User: An exposed leucine on a helix sits in the middle of a site on an AraC family transcriptional regulator from Pseudomonadota, and I have an antibody Fv designed against that site.

The target sequence is: MLRVARALIDDPADARAIDAWAALACVSERTLSRRFVEETGFSFRVWRQRAKLMRALEMLAEGQAVTTIALDLGYATASGFIALFRRTFGEPPAAYRADVIDAGRVDP

The starting design is: VH: QVQLQQSGPRLVRPSQTLSLTCAISGDSVSNSSATWSWIRQSPSRGLEWLGRTLAHNRDGNKYAVSVESRITVNPDTSRNQFTLQLNSVTPEDTALYYCARLRNSDYGIIGFDYWGQGTLVTVSS VL: QSALTQPASVSGSPGQSITISCTGTSSDVGRLRYIHWYQQHPDKAPKVLLYEASKRASGVSSRFSGSKSGNTASLTISGLQAEDQADYHCQSYRSNGRGVFGGGTKLTVL

In silico complex, binder last:
């Protein structure tokens, strides 16, 4: 797995664009973009989005507020985060949090 | 009706730890629609956000990079308060220290709507 | 160099309009995520005026308005009054949720 792909999983809020990551890896942006799709099956943008949404699920299970999650993961607005979450998971973040609570609690 | 009452020393010697407390009334430190922050103000740097705590998740704490190696902010749910510890202080840490609540709305962040009275802390021998 | 740049001072006469700018100077602040404005009178804590660039906090006069374009936000005070003389601070967040304040602007009412 690319070190960049793993770094985004470890810190989804890292705002560095693909050109900054390419510079760190001493390759062109085009080369990094191609390798990223070849090795992960996803574009850099989609991978970053997935990393953020997976972290958001964890934060919701911990009881964190939707606006705090949006802030901490670098979304421009809470409504933009909510719309993306709903599109991806089929329900809004607050409903998901309630579902996790009903299914048996994930205690701290 | 929300009030933030600060306490702590006004003089700290260099290399010691600065400790301040912010007691909350009219709200709970565990309120999931709020986060609890420390902010300081000095003539040279203006307002400087230092860090925040989330009462229900230690991994949710965040600190300014400039002080990250020296700072801890802790909630205390039993006393309904939160604290600042700043280690290894220097005269450059001399400032007016505020605690503040960051207020959330359903879909947005309203900002710091309640502030403590401020504590002027001097770091000097 | 603060990550949010404000002019050090601005002045205006009663009844005029004035504008205070706030510009993000780094890549993780340039979008001005959740930009807020605070008014601070001498010896008092800041008071939130605008949140999310243009929304007025409860009890804030409609004389205060805000906008954002690109990496710059603006606070406009119309019908300037003597009590508007204060320091004004913009505040935003880095991409990881860490807060950041601008350097502040002293408004003098002539």

How do the two meet?

Advisor: All structures and outcomes here are model predictions, so experiments might show something different. Numbering runs sequentially along each chain rather than following an antibody scheme.

That leucine is the target's Leu71, and VH Ile109, VL Tyr34 and VL Tyr93 gather around it. Next door, target Asp72 forms a salt bridge with VH Arg52 and lies against VH Lys62. VH Asn57 hydrogen-bonds to target Glu62, while VL Arg33 and VL Ser95 both bond to the backbone of target Gly74. Each variant is compared with the parent, meaning the best design so far.

User: What happens on changing VL tyrosine 34 to aspartate?

Advisor: The edit is predicted to be deleterious. In the parent, this CDR-L1 tyrosine rests against target Leu71 and Thr77 and hydrogen-bonds to the backbone of Tyr75. The variant has no reliably modelled pose. A short, charged aspartate probably cannot cover the leucine or reach that backbone.

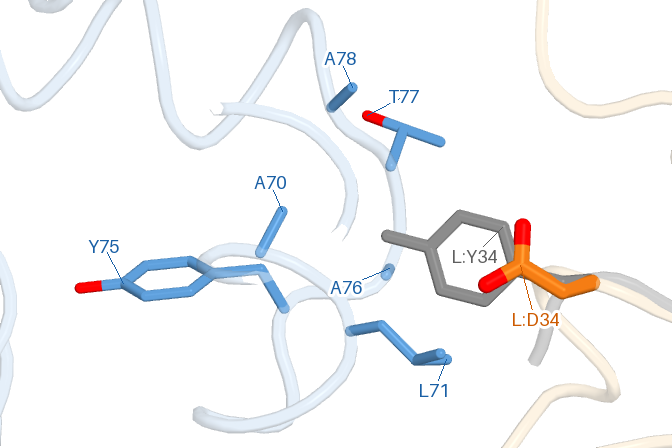
VL tyrosine 34 (gray) to aspartate (orange), overlaid on the parent's pose, with target residues including Leu71, Tyr75 and Thr77 in blue. These views use one predicted model apiece and draw its polar contacts as dashes; the description keeps to bonds found in a majority of the models.

User: And VL tyrosine 93 to isoleucine?

Advisor: It scores below the parent. The CDR-L3 tyrosine leans on target Leu71, and with isoleucine the complex cannot be placed with confidence. Hydrophobicity alone seems insufficient, perhaps because the ring's reach and broad face matter.

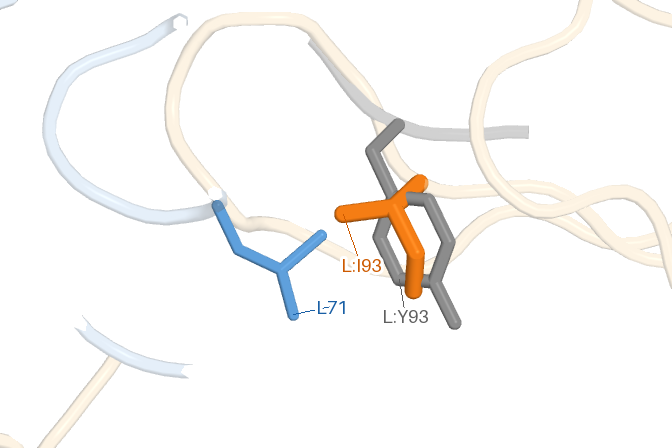
VL tyrosine 93 to isoleucine, beside target Leu71.

User: What about VH tyrosine 107 to glutamine?

Advisor: This is predicted to be neutral, and the parent stays. The CDR-H3 tyrosine only grazes target Thr67, and glutamine makes no lasting contact, so there is apparently little to lose.

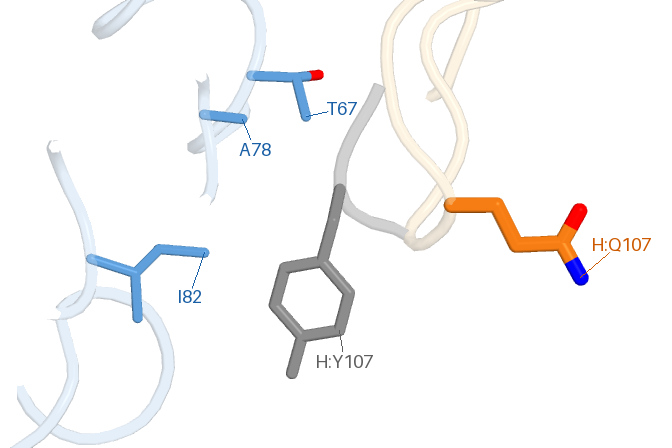
VH tyrosine 107 to glutamine, with target Thr67, Ala78 and Ile82.

User: How does VL tyrosine 34 to arginine fare?

Advisor: It is predicted to be harmful. The tyrosine's contacts with target Leu71, Tyr75 and Thr77 give way to an uncertain pose. Arginine is long and can donate hydrogen bonds, yet it loses as aspartate does, suggesting that this spot prefers an uncharged ring to either charge.

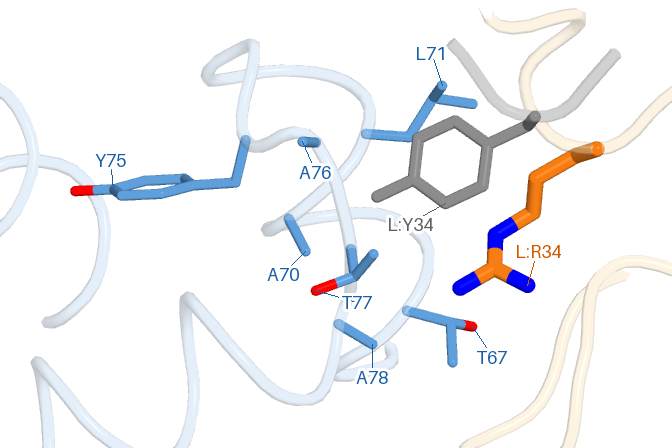
VL tyrosine 34 to arginine, near target Leu71, Tyr75 and Thr77.

User: Suppose VH serine 32 to aspartate comes with VH serine 105 to isoleucine.

Advisor: The pair scores level with the parent and is not kept. In CDR-H1, VH Ser32 brushes target Gly63 and Ala65, and aspartate brushes only Ala65. In CDR-H3, isoleucine gives up the serine's faint touch on target Thr67. VL Arg33 also settles against target Ala76, with no evident net gain.

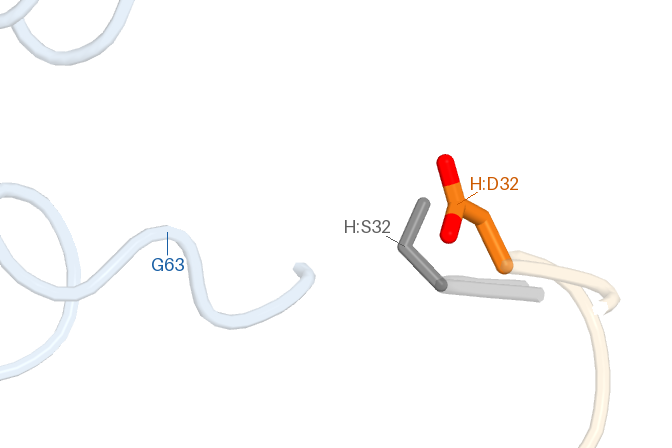
VH serine 32 to aspartate, with target Gly63.

User: What of VH tyrosine 107 to tryptophan plus VL tyrosine 93 to aspartate?

Advisor: Together they are predicted to be deleterious, and no dependable pose emerges. VH Tyr107 only skims target Thr67, whereas VL Tyr93 sits against target Leu71. A charge beside that leucine is the likelier cause, though this variant cannot separate the edits.

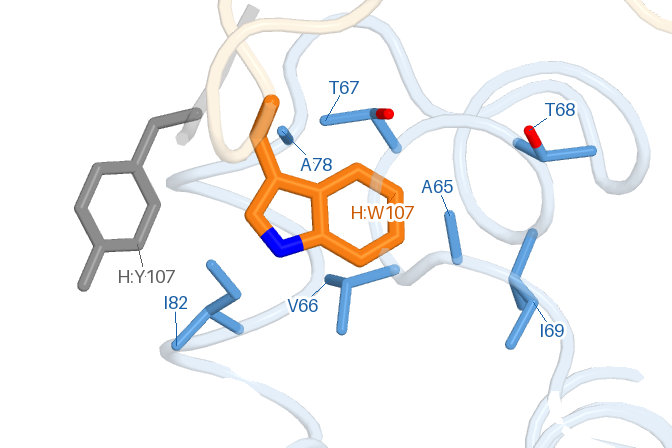
VH tyrosine 107 to tryptophan, overlaid on the parent's pose, near target Thr67, Ala78 and Ile82.

User: And VH asparagine 104 to glutamate with VL arginine 31 to glutamate?

Advisor: This variant scores below the parent. VH Asn104, in CDR-H3, lightly touches target Ala65, Thr67 and Thr68, and VL Arg31, in CDR-L1, just reaches target Ala76. The variant's placement is uncertain. Both edits make the binder more negative, but such faint contacts do not explain the loss.

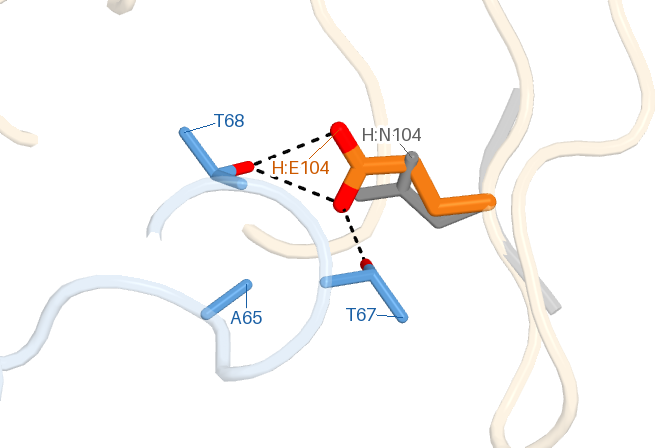
VH asparagine 104 to glutamate, with target Ala65, Thr67 and Thr68.

User: What does VH serine 105 to isoleucine do alone?

Advisor: It is predicted to be harmless but no help, so it is not carried forward. Both side chains make only glancing contact with target Thr67, and the added hydrophobic bulk apparently finds nothing to cover.

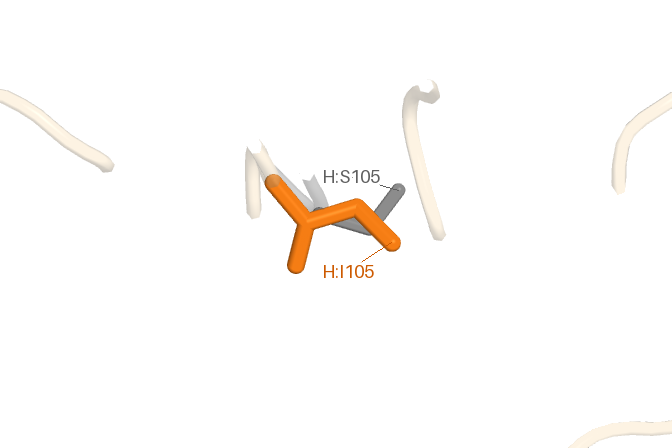
VH serine 105 to isoleucine, with no target residue close enough to draw.

User: How about VH arginine 52 to isoleucine?

Advisor: That is predicted to be harmful. The CDR-H2 arginine pairs with target Asp72, and without it the model finds no convincing pose. Isoleucine offers neither charge nor side-chain hydrogen bonds, which plausibly leaves the aspartate short of a partner.

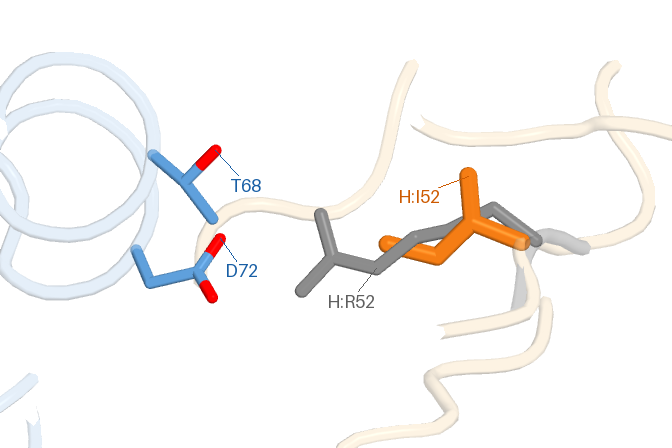
VH arginine 52 to isoleucine, overlaid on the parent's pose, with target Thr68 and Asp72.

User: What follows from VH serine 32 to leucine and VL glycine 97 to phenylalanine?

Advisor: The combination scores below the parent, with no trustworthy pose. VH Ser32 lies at the fringe of target Gly63 and Ala65, while VL Gly97, in CDR-L3, just meets target Leu71 and Asp72. A ring in place of glycine might crowd that pair or distort the loop, but either edit could be responsible.

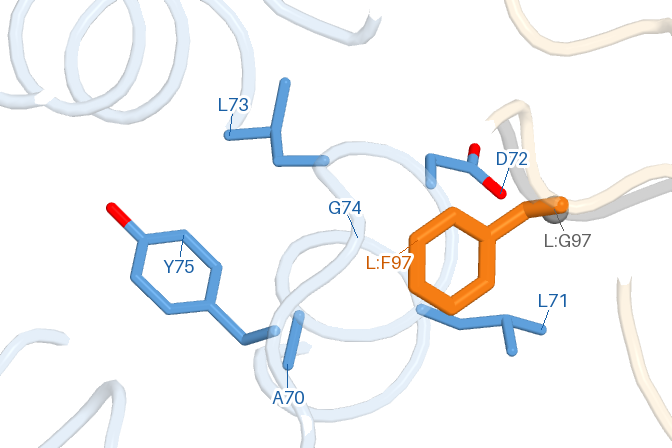
VL glycine 97 to phenylalanine, overlaid on the parent's pose, near target Leu71, Asp72 and Gly74.

User: And VH asparagine 57 to serine?

Advisor: It scores far above the parent and replaces it. Asparagine at this CDR-H2 position hydrogen-bonds to target Glu62; serine keeps that bond and adds one to target Arg55. Nearby, VH Leu54 now rests on target Gln64, and VH Arg58 lies against target Arg55 despite their like charges. The smaller polar side chain seems to let the whole loop sit closer.

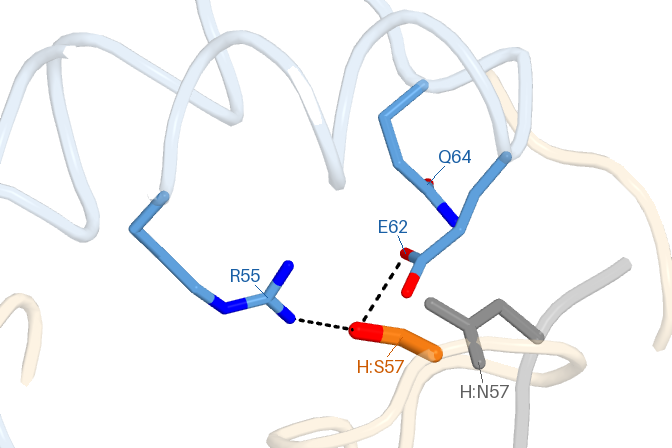
VH asparagine 57 to serine, with target Arg55, Glu62 and Gln64.

User: On that parent, what does VH aspartate 59 to tyrosine do?

Advisor: The edit is predicted to be beneficial and is carried forward. The CDR-H2 aspartate has a salt bridge to target Arg55, whereas tyrosine lies across target Arg55 and Glu58 and hydrogen-bonds to the latter. VH Ser57 trades its bond with target Arg55 for one with Gln64, VH Arg58 leaves target Arg55, and VL Tyr34 gains a bond to the backbone of target Ala78. Broader packing and less repulsion between arginines may outweigh the lost salt bridge.

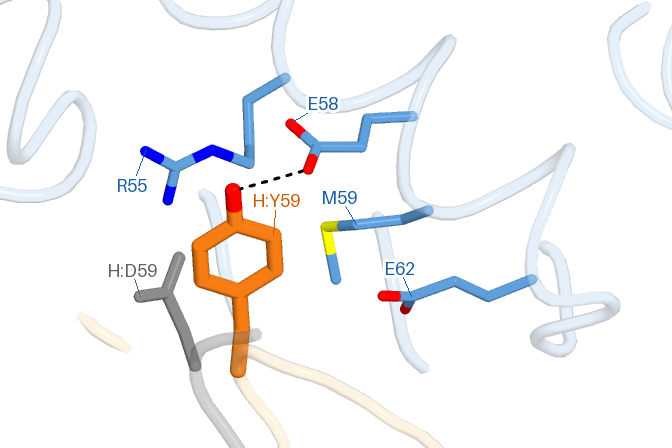
VH aspartate 59 to tyrosine, with target Arg55, Glu58, Met59 and Glu62.

User: What about VH serine 105 to threonine with VH glycine 108 to serine?

Advisor: The pair is predicted to be helpful, and both edits join the parent. VH Ser105 by now has a backbone hydrogen bond with target Thr67; threonine keeps it and adds one between the two main chains. VH position 108 only grazes that threonine before and after. Both edits may restrict CDR-H3 to a suitable shape, but neither can be credited alone.

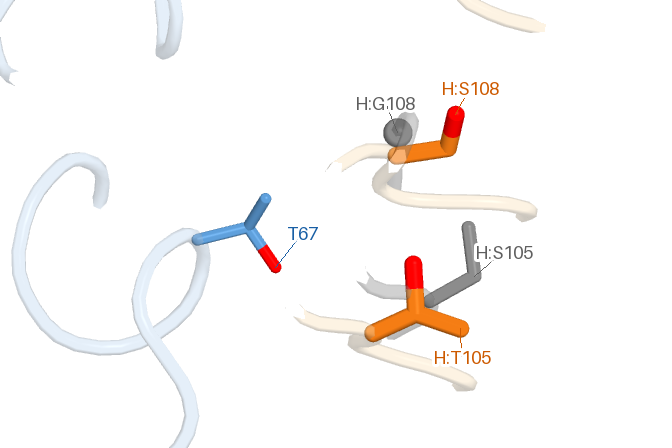
VH serine 105 to threonine and VH glycine 108 to serine, beside target Thr67.

User: How does VH asparagine 104 to glutamate fare with VH isoleucine 109 to glutamate?

Advisor: This variant is predicted to be strongly deleterious. In the parent's CDR-H3, VH Asn104 now hydrogen-bonds to target Thr68, and VH Ile109 covers target Thr67 and Leu71. With the glutamates, the pose is unresolved. Burying a carboxylate against leucine is probably costly, though the pair leaves each edit's share unknown.

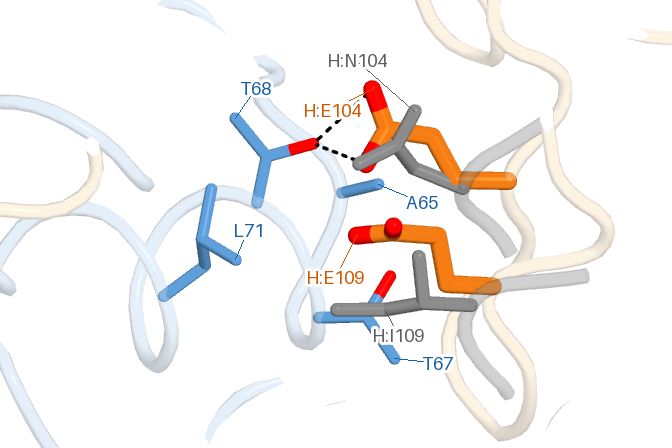
VH asparagine 104 to glutamate and VH isoleucine 109 to glutamate, with target Ala65, Thr67, Thr68 and Leu71.

User: And VH isoleucine 109 to tyrosine?

Advisor: It scores below the parent. Tyrosine still covers target Thr67 and Leu71 and even adds a hydrogen bond to the Thr67 backbone. However, VH Thr105 loses its main-chain pairing with target Thr67, and VL Tyr34 loses its bond to the backbone of target Tyr75. The larger side chain seems to gain its contact by displacing its neighbours.

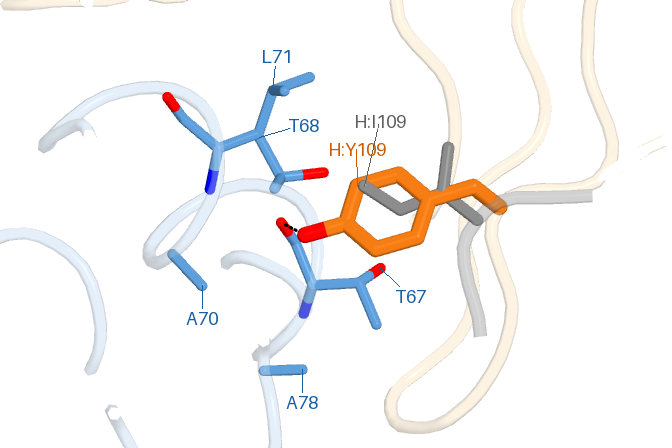
VH isoleucine 109 to tyrosine, near target Thr67, Ala70 and Leu71.

User: What happens with VL tyrosine 93 to valine?

Advisor: Valine is predicted to be harmful. It still contacts target Leu71, but the bond from VL Tyr34 to the backbone of target Tyr75 disappears. Taken with the isoleucine variant, this suggests that the ring helps position the surrounding interface in a way smaller branched side chains do not.

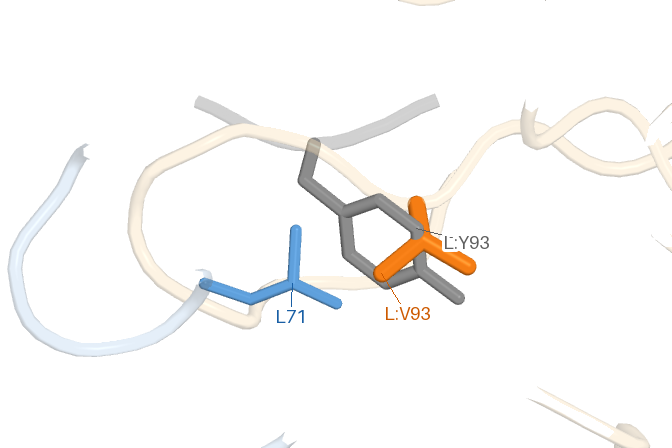
VL tyrosine 93 to valine, beside target Leu71.

User: And VH asparagine 104 to glutamate by itself?

Advisor: It scores far below the parent. Glutamate retains a hydrogen bond to target Thr68 and presses against it, and VL Arg33 gains a bond to the backbone of target Tyr75. Yet VL Tyr34 loses its own bond to that backbone, and the main chains of VH Thr105 and target Thr67 no longer pair. Extra length or charge may shift CDR-H3. This edit alone could account for the losses of both paired variants containing it, although that does not clear its partners.

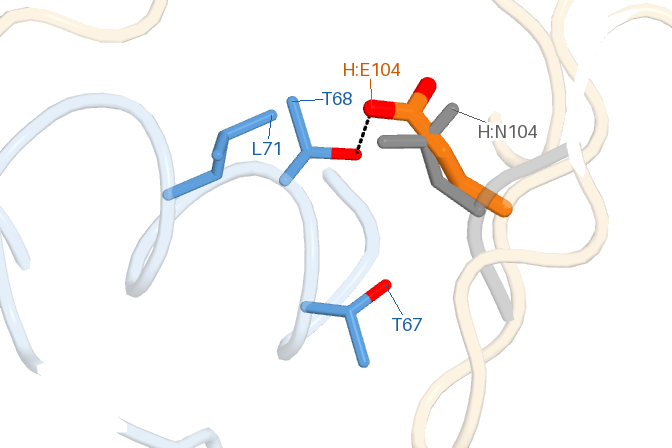
VH asparagine 104 to glutamate, with target Thr67, Thr68 and Leu71.

User: Which design comes out best overall?

Advisor: It is the one carrying asparagine 57 to serine, aspartate 59 to tyrosine, serine 105 to threonine and glycine 108 to serine, all in VH. It scores far above the start, and its interface is predicted with confidence.

Its sequence is: VH: QVQLQQSGPRLVRPSQTLSLTCAISGDSVSNSSATWSWIRQSPSRGLEWLGRTLAHSRYGNKYAVSVESRITVNPDTSRNQFTLQLNSVTPEDTALYYCARLRNTDYSIIGFDYWGQGTLVTVSS VL: QSALTQPASVSGSPGQSITISCTGTSSDVGRLRYIHWYQQHPDKAPKVLLYEASKRASGVSSRFSGSKSGNTASLTISGLQAEDQADYHCQSYRSNGRGVFGGGTKLTVL

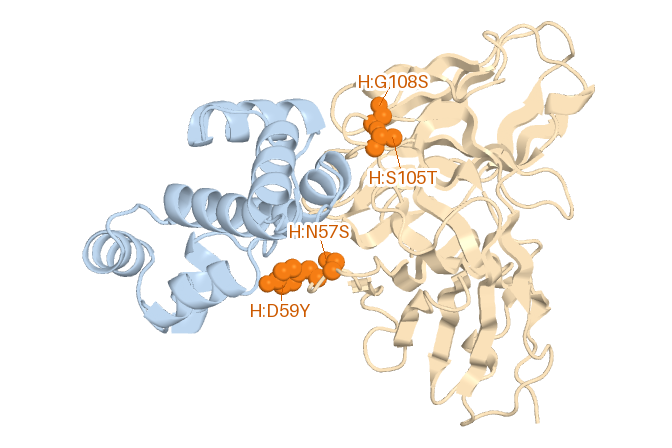
The whole final complex, with the target pale blue, the binder pale orange and the side chains that differ from the start as orange spheres.

User: What does this target want from a binder?

Advisor: The predictions favor an uncharged cover over target Leu71, made of aromatic rings at VL positions 34 and 93 and a compact hydrophobic side chain like VH Ile109, with a positive VH Arg52 pairing with target Asp72. Toward target Arg55, Glu58, Glu62 and Gln64, they favor a small polar VH Ser57 and a VH Tyr59 that both packs and hydrogen-bonds. Along target Thr67 and Thr68, they favor a neutral VH Asn104, with VH Thr105 and Ser108 taken together. VH positions 32 and 107 appear more peripheral.

They disfavor charges around the leucine, smaller replacements for its flanking tyrosines, loss of the arginine at VH 52, tyrosine at VH 109 and especially glutamate at VH 104. A new local contact appears to be a poor trade when it costs existing hydrogen bonds to the backbone of target Thr67 and Tyr75.